# Shaping a nanobody against an enamine/imine deaminase

An aspartate sits in a loop of the enamine/imine deaminase from Candidatus Cloacimonadota, offering both its carboxylate and its backbone to a hydrogen-bonding partner. Other acidic residues and several methionines lie nearby. This enzyme is our target, and the binder is a nanobody.

Target sequence: MQSVNTHLAPAAIGPYSQGILMNNTLFISGQLGIDPRTGEMPMSFEAQANLVFNHIKSILDAASMGFAHVVKVTVYLDDMNHFSLLNDIYTRNFSAPFPAREVVEVSRLPKDAMIEIAVIAMK

Starting nanobody: QLQLVESGGGLVQAGGSMRLSCAASGSIDKKVVGWHRQAPGKQRELVAAIYRSRTKYDDSVKGRFTISRDNTKNTVYLQMNSLKVEDTAVYYCARFDSSGSTYHDYWGQGTQVTVSS

Folding the sequences together gives this model.
Amino acid sequence: MQSVNTHLAPAAIGPYSQGILMNNTLFISGQLGIDPRTGEMPMSFEAQANLVFNHIKSILDAASMGFAHVVKVTVYLDDMNHFSLLNDIYTRNFSAPFPAREVVEVSRLPKDAMIEIAVIAMK
Amino acid sequence: QLQLVESGGGLVQAGGSMRLSCAASGSIDKKVVGWHRQAPGKQRELVAAIYRSRTKYDDSVKGRFTISRDNTKNTVYLQMNSLKVEDTAVYYCARFDSSGSTYHDYWGQGTQVTVSS
Repeated sequence: MQSVNTHLAPAAIGPYSQGILMNNTLFISGQLGIDPRTGEMPMSFEAQANLVFNHIKSILDAASMGFAHVVKVTVYLDDMNHFSLLNDIYTRNFSAPFPAREVVEVSRLPKDAMIEIAVIAMK
Repeated sequence: QLQLVESGGGLVQAGGSMRLSCAASGSIDKKVVGWHRQAPGKQRELVAAIYRSRTKYDDSVKGRFTISRDNTKNTVYLQMNSLKVEDTAVYYCARFDSSGSTYHDYWGQGTQVTVSS
């Protein structure tokens, strides 16, 4: 079991790793739309979502993987009304064949975020 | 339709304080709500925004203004301290709907804040 870390995504601030690589399978912890340099979170959904995908890309890169290796995506939303905007941003990052995906509305996310995404990637 | 009604504006001397209120006719839960201002001859600019416990301020008001909300009253507040003549503007309450193709910003009618030297 090998930890995967990059300074291009928010540092772990608790008992977790940004990513864990085992048997050519990468598990990426839920990513929030936080600027890793300043610790600030934008107010808009679109800005948070773009940051989240940038963080996932950076962690994939650190494991020598890309979005094409992602097989499972879990999306947590503060409000399901953001679903259409999620799909617009999502399709800028993923191409067919798409990974398996679930999207769930939750009552609250860490730091009162609007979106959190976790992925599983395999080579 | 969501209605936003501002109150609390008026005339105040430089260095003084003022509190603006924005009463919403509907829920502001899970919404970004904020204050913008428009000085004569200038474009409307963001002053402060709040979403749940997160706040954001324009650099010109940091440390002087505080945004807060009371969800049980559907009301947002702007506490303005150490007021400057440059803060003179019409202040608008807004709720931002970020849901895409039916995107609507909801705006109040505005309240005048005048800071005299």

All structures here, and all gains, losses and ties in binding, are computed rather than measured. Numbering is sequential along each chain and follows no antibody scheme. Each mutant carries one or more swaps made in the baseline, the best nanobody so far.

At the start, the nanobody's first binding loop, CDR1, supplies positive charge. Lys30 forms a salt bridge with target Glu105 and a hydrogen bond to the backbone of target Asp78, while Lys31 pairs with target Asp79. In CDR2, Tyr51, Arg52, Ser53 and Arg54 gather around the loop aspartate, target Asp112. In CDR3, Ser99 rests against target Asn81.

## CDR3 and the residues facing the acidic loops

Mutant Ser99His has its predicted binding preserved. Serine's contact with target Asn81 goes, and histidine finds no lasting partner, which suggests that the contact contributes little. The baseline stays.

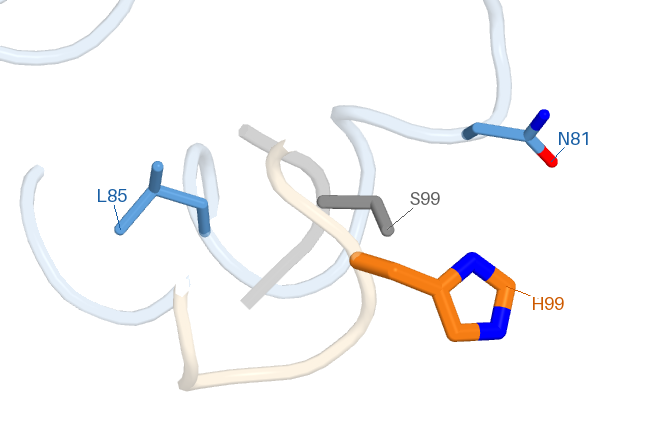
Ser99His near target Asn81 and Leu85, with the old side chain gray, the new one orange and target residues blue. Dashes in these pictures mark polar contacts in a single prediction; the text goes by what most predictions agree on, which may be fewer bonds.

Against the baseline, Ser53Phe/Ser99Leu lowers predicted affinity and is dropped. Ser53 hydrogen-bonds to target Asp112 through backbone and hydroxyl, whereas phenylalanine leans on target Arg108 instead. Residue 99 leaves target Asn81 to pack and form a backbone hydrogen bond with target Met43, which the binder's Tyr51 now also touches. The new contacts may not repay the lost aspartate bonds, although either swap could be responsible.

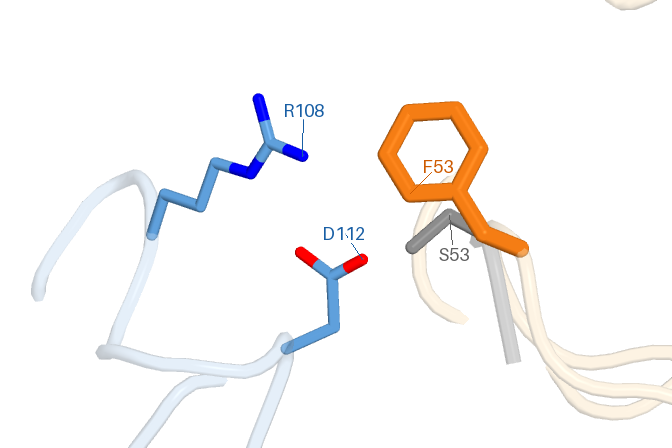
Ser53Phe with target Arg108 and Asp112.

For Val32Met/Tyr51Met, the prediction is sharply reduced binding. In the baseline, Val32 grazes target Met43 and Met114, and Tyr51 hydrogen-bonds to target Asp78 while lying against target Asp112 and Met114. Methionine offers neither a ring nor a hydroxyl. The mutant cannot be placed reliably on the target, however, so no new contacts show which swap does the harm.

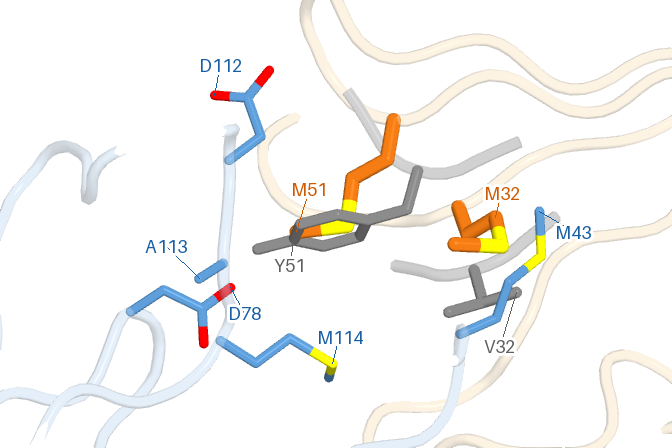
Val32Met/Tyr51Met among target Met43, Asp78, Asp112 and Met114.

Tyr51Glu is expected to leave the nanobody binding far less tightly, and it yields no dependable model of the complex. The swap replaces an aromatic ring with a carboxylate near target Asp78 and Asp112, so lost packing and charge repulsion are both plausible causes.

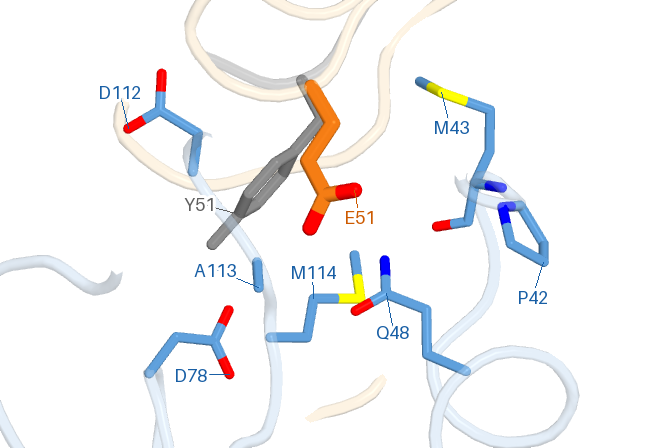
Tyr51Glu laid onto the baseline's pose, near target Met43, Asp78, Asp112 and Met114.

With Arg52Tyr/Ser53Tyr in place, modelled binding is much weaker than the baseline's. Arg52, although close to the like charge of target Arg108, hydrogen-bonds to the backbone of target Ser107 and lies against target Asp112, the partner of the binder's Ser53. Where the tyrosines would sit is uncertain, but neighboring rings may be too bulky for this polar arrangement.

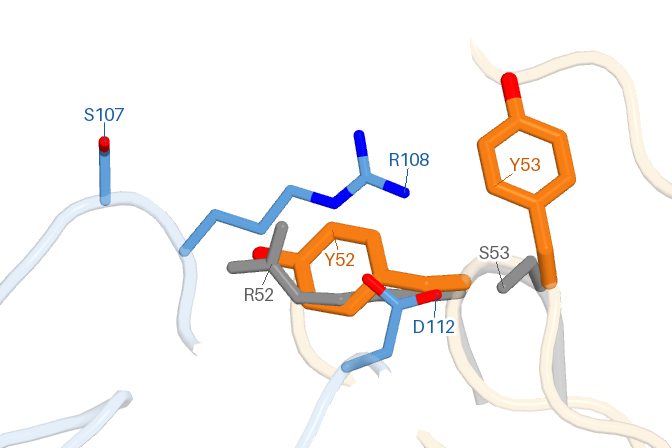
Arg52Tyr/Ser53Tyr with target Ser107, Arg108 and Asp112.

Mutant Tyr51Phe/Ser99Asn shows about the same computed binding, and the starting design remains the baseline. Phenylalanine keeps the packing against target Met114 but loses the hydrogen bond to target Asp78 and the contact with target Asp112. Residue 99 leaves target Asn81 and only brushes target Glu46. Unless the swaps offset each other, the ring at 51 seems to matter more than its hydroxyl.

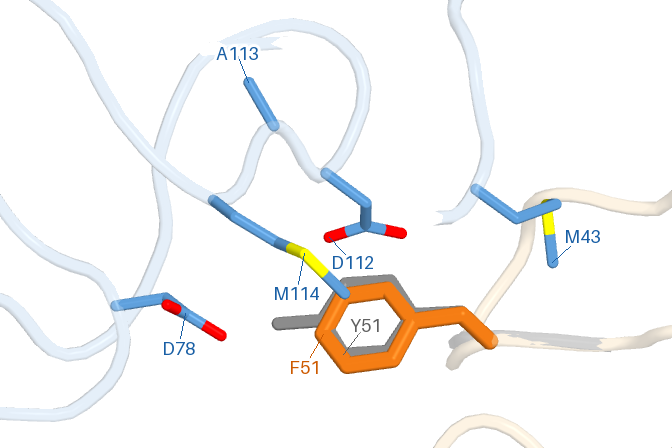
Tyr51Phe among target Met43, Asp78, Asp112 and Met114.

Relative to the baseline, Lys30His/Ser53His greatly lowers predicted affinity, and no convincing binding mode emerges. Histidine is shorter than lysine and mostly neutral, so it probably cannot maintain the salt bridge to target Glu105. It is also larger than serine and may disturb the bonds to target Asp112. These effects cannot be separated here.

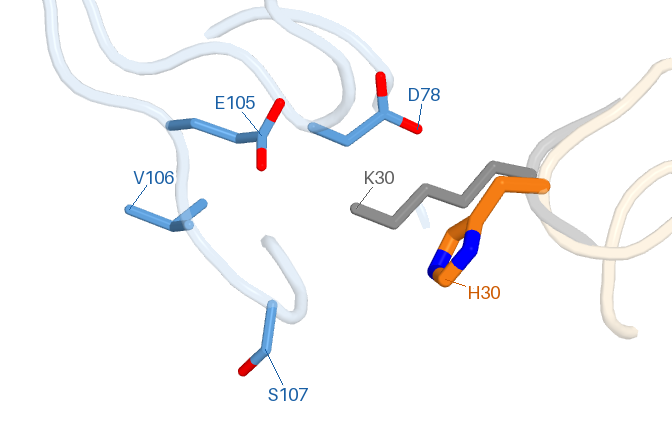
Lys30His with target Asp78, Glu105, Val106 and Ser107.

For Thr102Ser/His104Tyr, the predicted call is no real change. Neither CDR3 position holds a persistent contact with the target before or after, which fits the indifference. The baseline is retained.

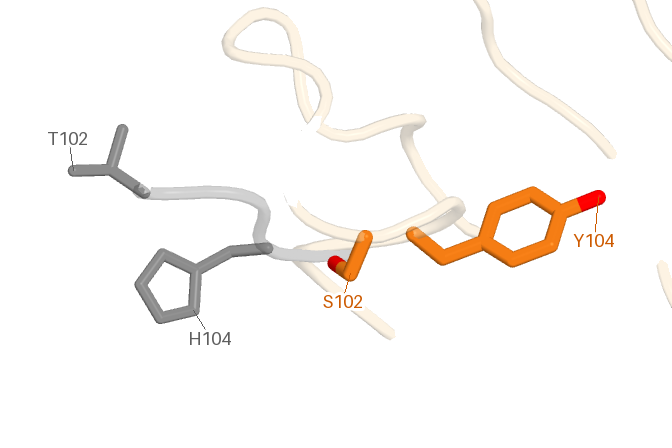
Thr102Ser/His104Tyr with the old binder laid onto the new pose and no target residue close enough to draw.

## Positions 30, 51 and 54

Lys30Arg/Arg54Asn is predicted to leave the nanobody binding more tightly, and it becomes the baseline. Arg30 keeps lysine's links to target Glu105 and the Asp78 backbone. Arg54 lies against target Met41 and bonds to the backbone of target Pro42 and Asp112; the shorter asparagine bonds to the backbone of target Lys111 and Asp112. Target Met43 also gains contact with binder Tyr51 and loses it with binder Lys56. A compact amide may suit this target loop, but neither swap can be credited alone.

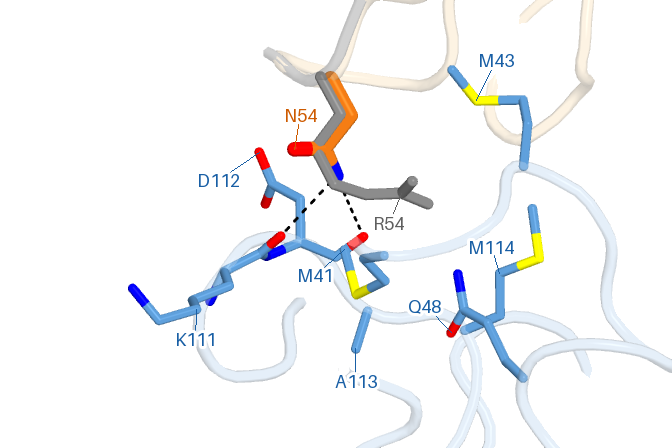
Arg54Asn near target Met41, Met43, Lys111 and Asp112.

With Tyr51Gly in place, computed binding is far weaker than for the new baseline, and the nanobody's placement is unresolved. Glycine has no side chain to cover target Met43 and Met114 or reach target Asp78, so it probably leaves a gap and may also loosen CDR2.

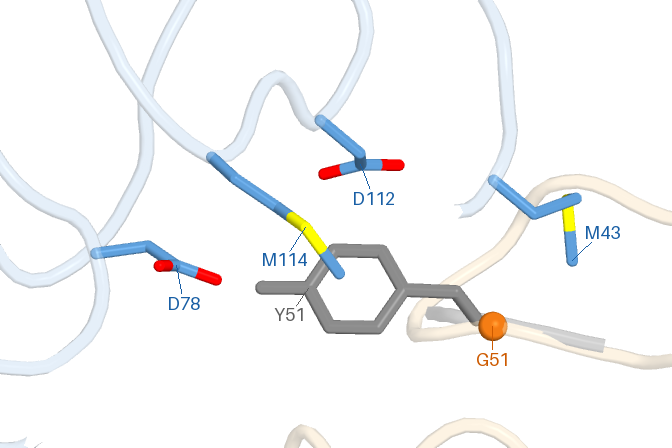
Tyr51Gly with target Met43, Asp78, Asp112 and Met114.

Mutant Arg30Lys/Asn54Met has diminished predicted binding and is set aside. Methionine exchanges asparagine's backbone bonds for packing against target Met41 and Met43, and the nanobody shifts. Lys30 still bonds to the backbone of target Asp78 and touches target Asp79, but lacks the salt bridge to target Glu105. In CDR3, Ser98 gains a backbone bond with target Phe45 while Tyr103 loses its bond to target Glu46. Since lysine makes the salt bridge in the starting design, its absence here may follow from the shift.

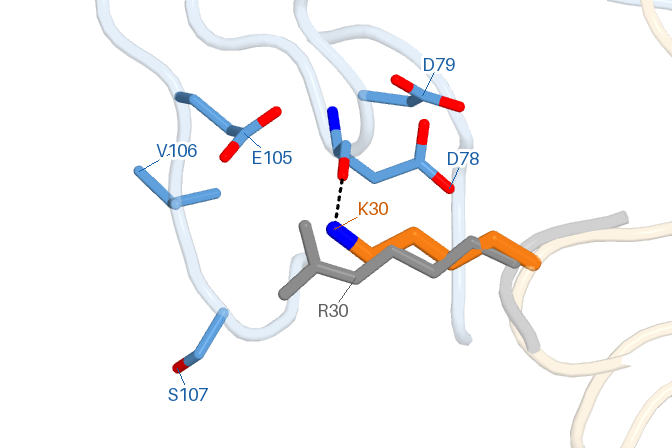
Arg30Lys near target Asp78, Asp79 and Glu105.

Compared with the baseline, Tyr51His raises predicted affinity and is carried forward. Histidine, like tyrosine, lies against target Met43 and Met114 and hydrogen-bonds to target Asp78. Elsewhere in the binder, Lys56 regains target Met43 and Tyr103 loses its bond to target Glu46. A smaller polar ring may fit more comfortably, but the contacts do not clearly explain the gain.

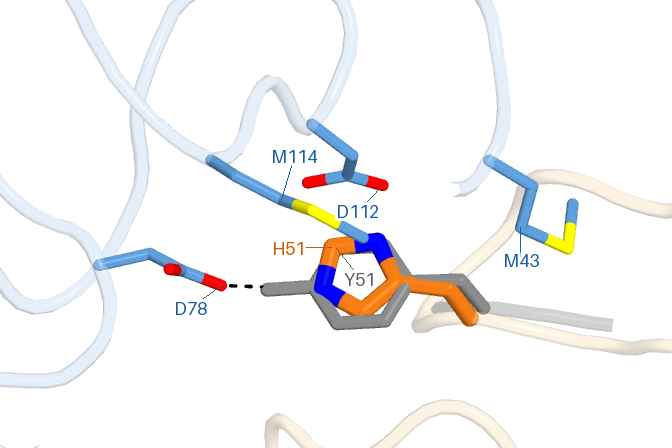
Tyr51His among target Met43, Asp78, Asp112 and Met114.

## CDR3 beside the helices

For Ser98Gln, the prediction is essentially unchanged binding. Serine skims target Asn81, His82 and Leu85. The longer glutamine also reaches target Ser44, Phe45 and Glu46, but all these contacts are faint and apparently add little. The baseline keeps serine.

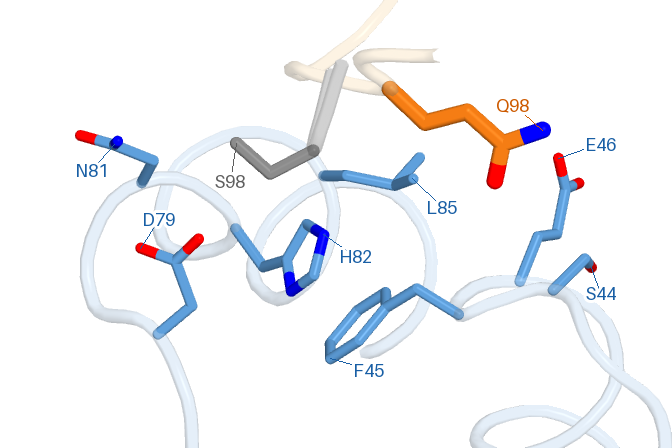
Ser98Gln near target Ser44, Phe45, Glu46, Asn81, His82 and Leu85.

## Around target Met43 and Asp78

His51Lys is expected to leave the nanobody binding far less tightly, with no trustworthy bound arrangement. A positive charge might seem suited to target Asp78 and Asp112, yet a flexible chain probably cannot reproduce the flat surface that histidine presents to target Met43 and Met114. This agrees with the other swaps at 51, where only rings are tolerated.

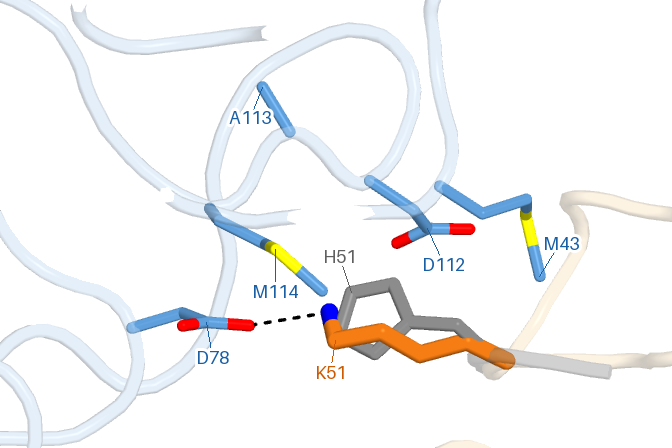
His51Lys with target Met43, Asp78, Asp112 and Met114.

With Ile50Leu/Arg52Asn in place, predicted binding is much weaker than the baseline's. Residue 50 only grazes target Met43 in either form. Arg52 in this baseline forms a salt bridge with target Asp78 as well as its bond to the backbone of target Ser107. Asparagine loses these and keeps only the packing against target Asp112. That loss is the likelier cause, though the swaps are not tested apart.

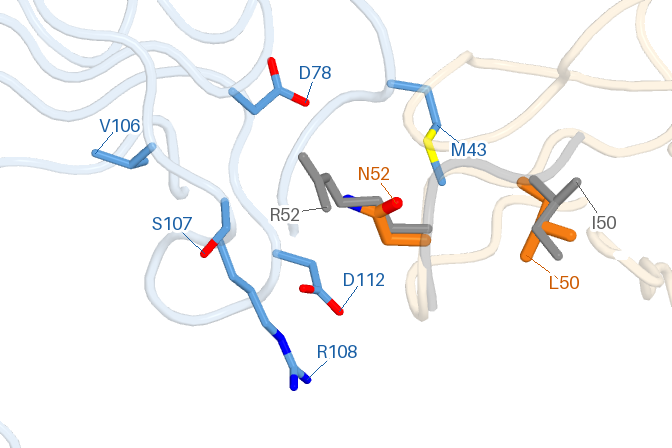
Ile50Leu/Arg52Asn near target Met43, Asp78, Ser107 and Asp112.

Mutant Arg30Gly/His51Tyr shows greatly diminished computed binding. Glycine gives up arginine's salt bridge to target Glu105, its bond to the backbone of target Asp78 and its packing against target Asp79. Binder Arg52 also releases target Ser107. Tyrosine keeps histidine's contacts, so the glycine probably accounts for much of the drop, although undoing Tyr51His should cost something too.

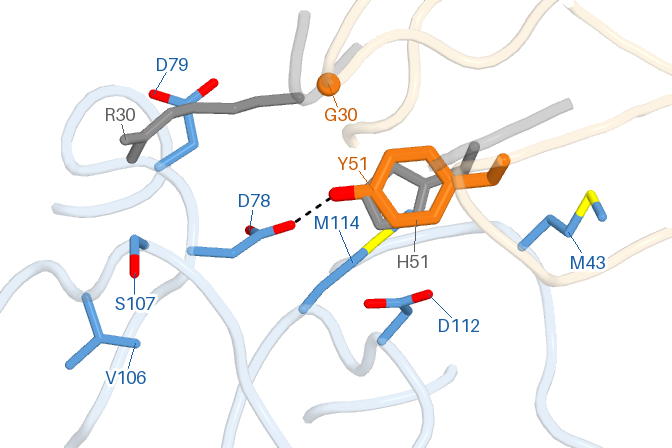
Arg30Gly/His51Tyr with target Met43, Asp78, Asp79, Ser107 and Met114.

Against the same baseline, Lys31Tyr/Val32Arg lowers predicted affinity steeply. Before the swaps, Lys31 forms a salt bridge with target Asp79 and Val32 rests on target Met43. Tyrosine lacks the charge for that bridge, and a long, charged arginine probably sits poorly against methionine. The mutant's placement is too uncertain to confirm either explanation.

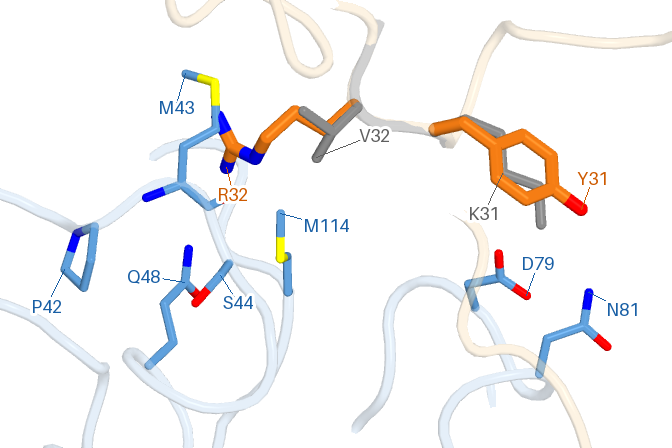
Lys31Tyr/Val32Arg laid onto the baseline's pose, near target Met43, Asp79, Asn81 and Met114.

For Arg30Gly/Asn54Val, the prediction is greatly reduced binding. Gly30 loses the salt bridge to target Glu105 and retains just a trace of contact with target Asp78. Valine, having no side-chain amide, trades the bonds to the backbone of target Lys111 and Asp112 for contact with target Met43, which binder His51 loses. Polar links vanish from both CDR1 and CDR2, and either loss may contribute.

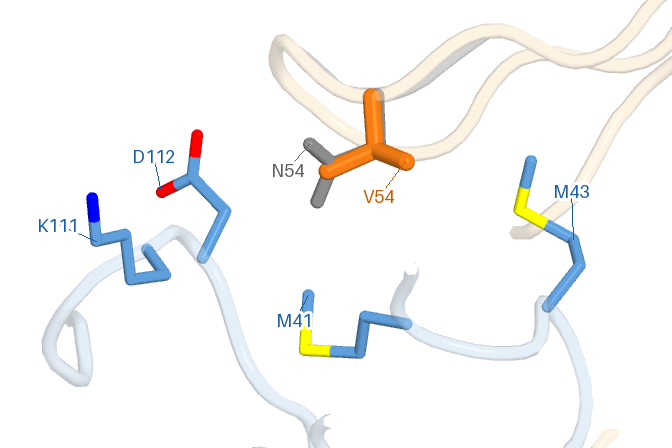
Asn54Val near target Met41, Met43, Lys111 and Asp112.

Thr55Val/Phe96Arg is expected to leave the nanobody binding more tightly, and both swaps are kept. Residue 55 in CDR2 only brushes target Met43 in either form, and residue 96 in CDR3 has no lasting target contact before or after. Further along CDR3, Ser101 gains a hydrogen bond to target Asp88 and Tyr103 settles against target Leu85. The benefit may therefore be indirect, perhaps through a reshaped loop, and cannot be assigned to either swap.

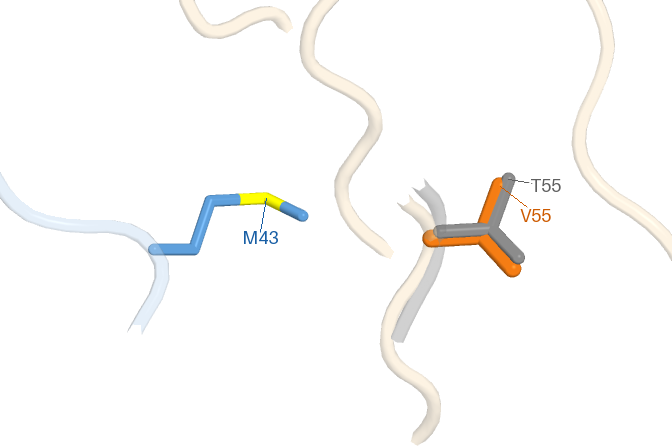
Thr55Val beside target Met43.

## The whole interface

The best design carries Lys30Arg/Tyr51His/Arg54Asn/Thr55Val/Phe96Arg. It is predicted to bind far better than the starting nanobody, and its interface is modelled with confidence.

Final nanobody: QLQLVESGGGLVQAGGSMRLSCAASGSIDRKVVGWHRQAPGKQRELVAAIHRSNVKYDDSVKGRFTISRDNTKNTVYLQMNSLKVEDTAVYYCARRDSSGSTYHDYWGQGTQVTVSS

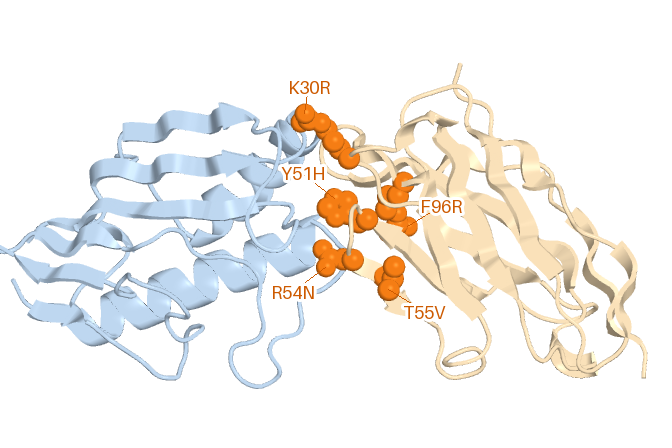
The final complex, with the target pale blue, the binder pale orange and the side chains that differ from the start as orange spheres.

The predictions favor a binder that meets the target's acidic residues with long, positive side chains: Arg30 for target Glu105, Lys31 for target Asp79 and Arg52 for target Asp78. They favor a ring at binder position 51 against target Met43 and Met114, with histidine the best of those tried and Val32 alongside. Small polar residues, Ser53 and Asn54, suit the side chain and backbone of target Asp112. CDR3 adds contacts along the helices, with Ser98 at target Asn81 and His82, Ser101 at target Asp88 and Tyr103 at target Glu46 and Leu85.

The clearest thing to avoid is losing the ring at 51. The predictions also disfavor removing the charge at 30, 31 or 52, adding bulk at 32 or 53, and making 54 hydrophobic, though these lessons rest on paired swaps and are less certain.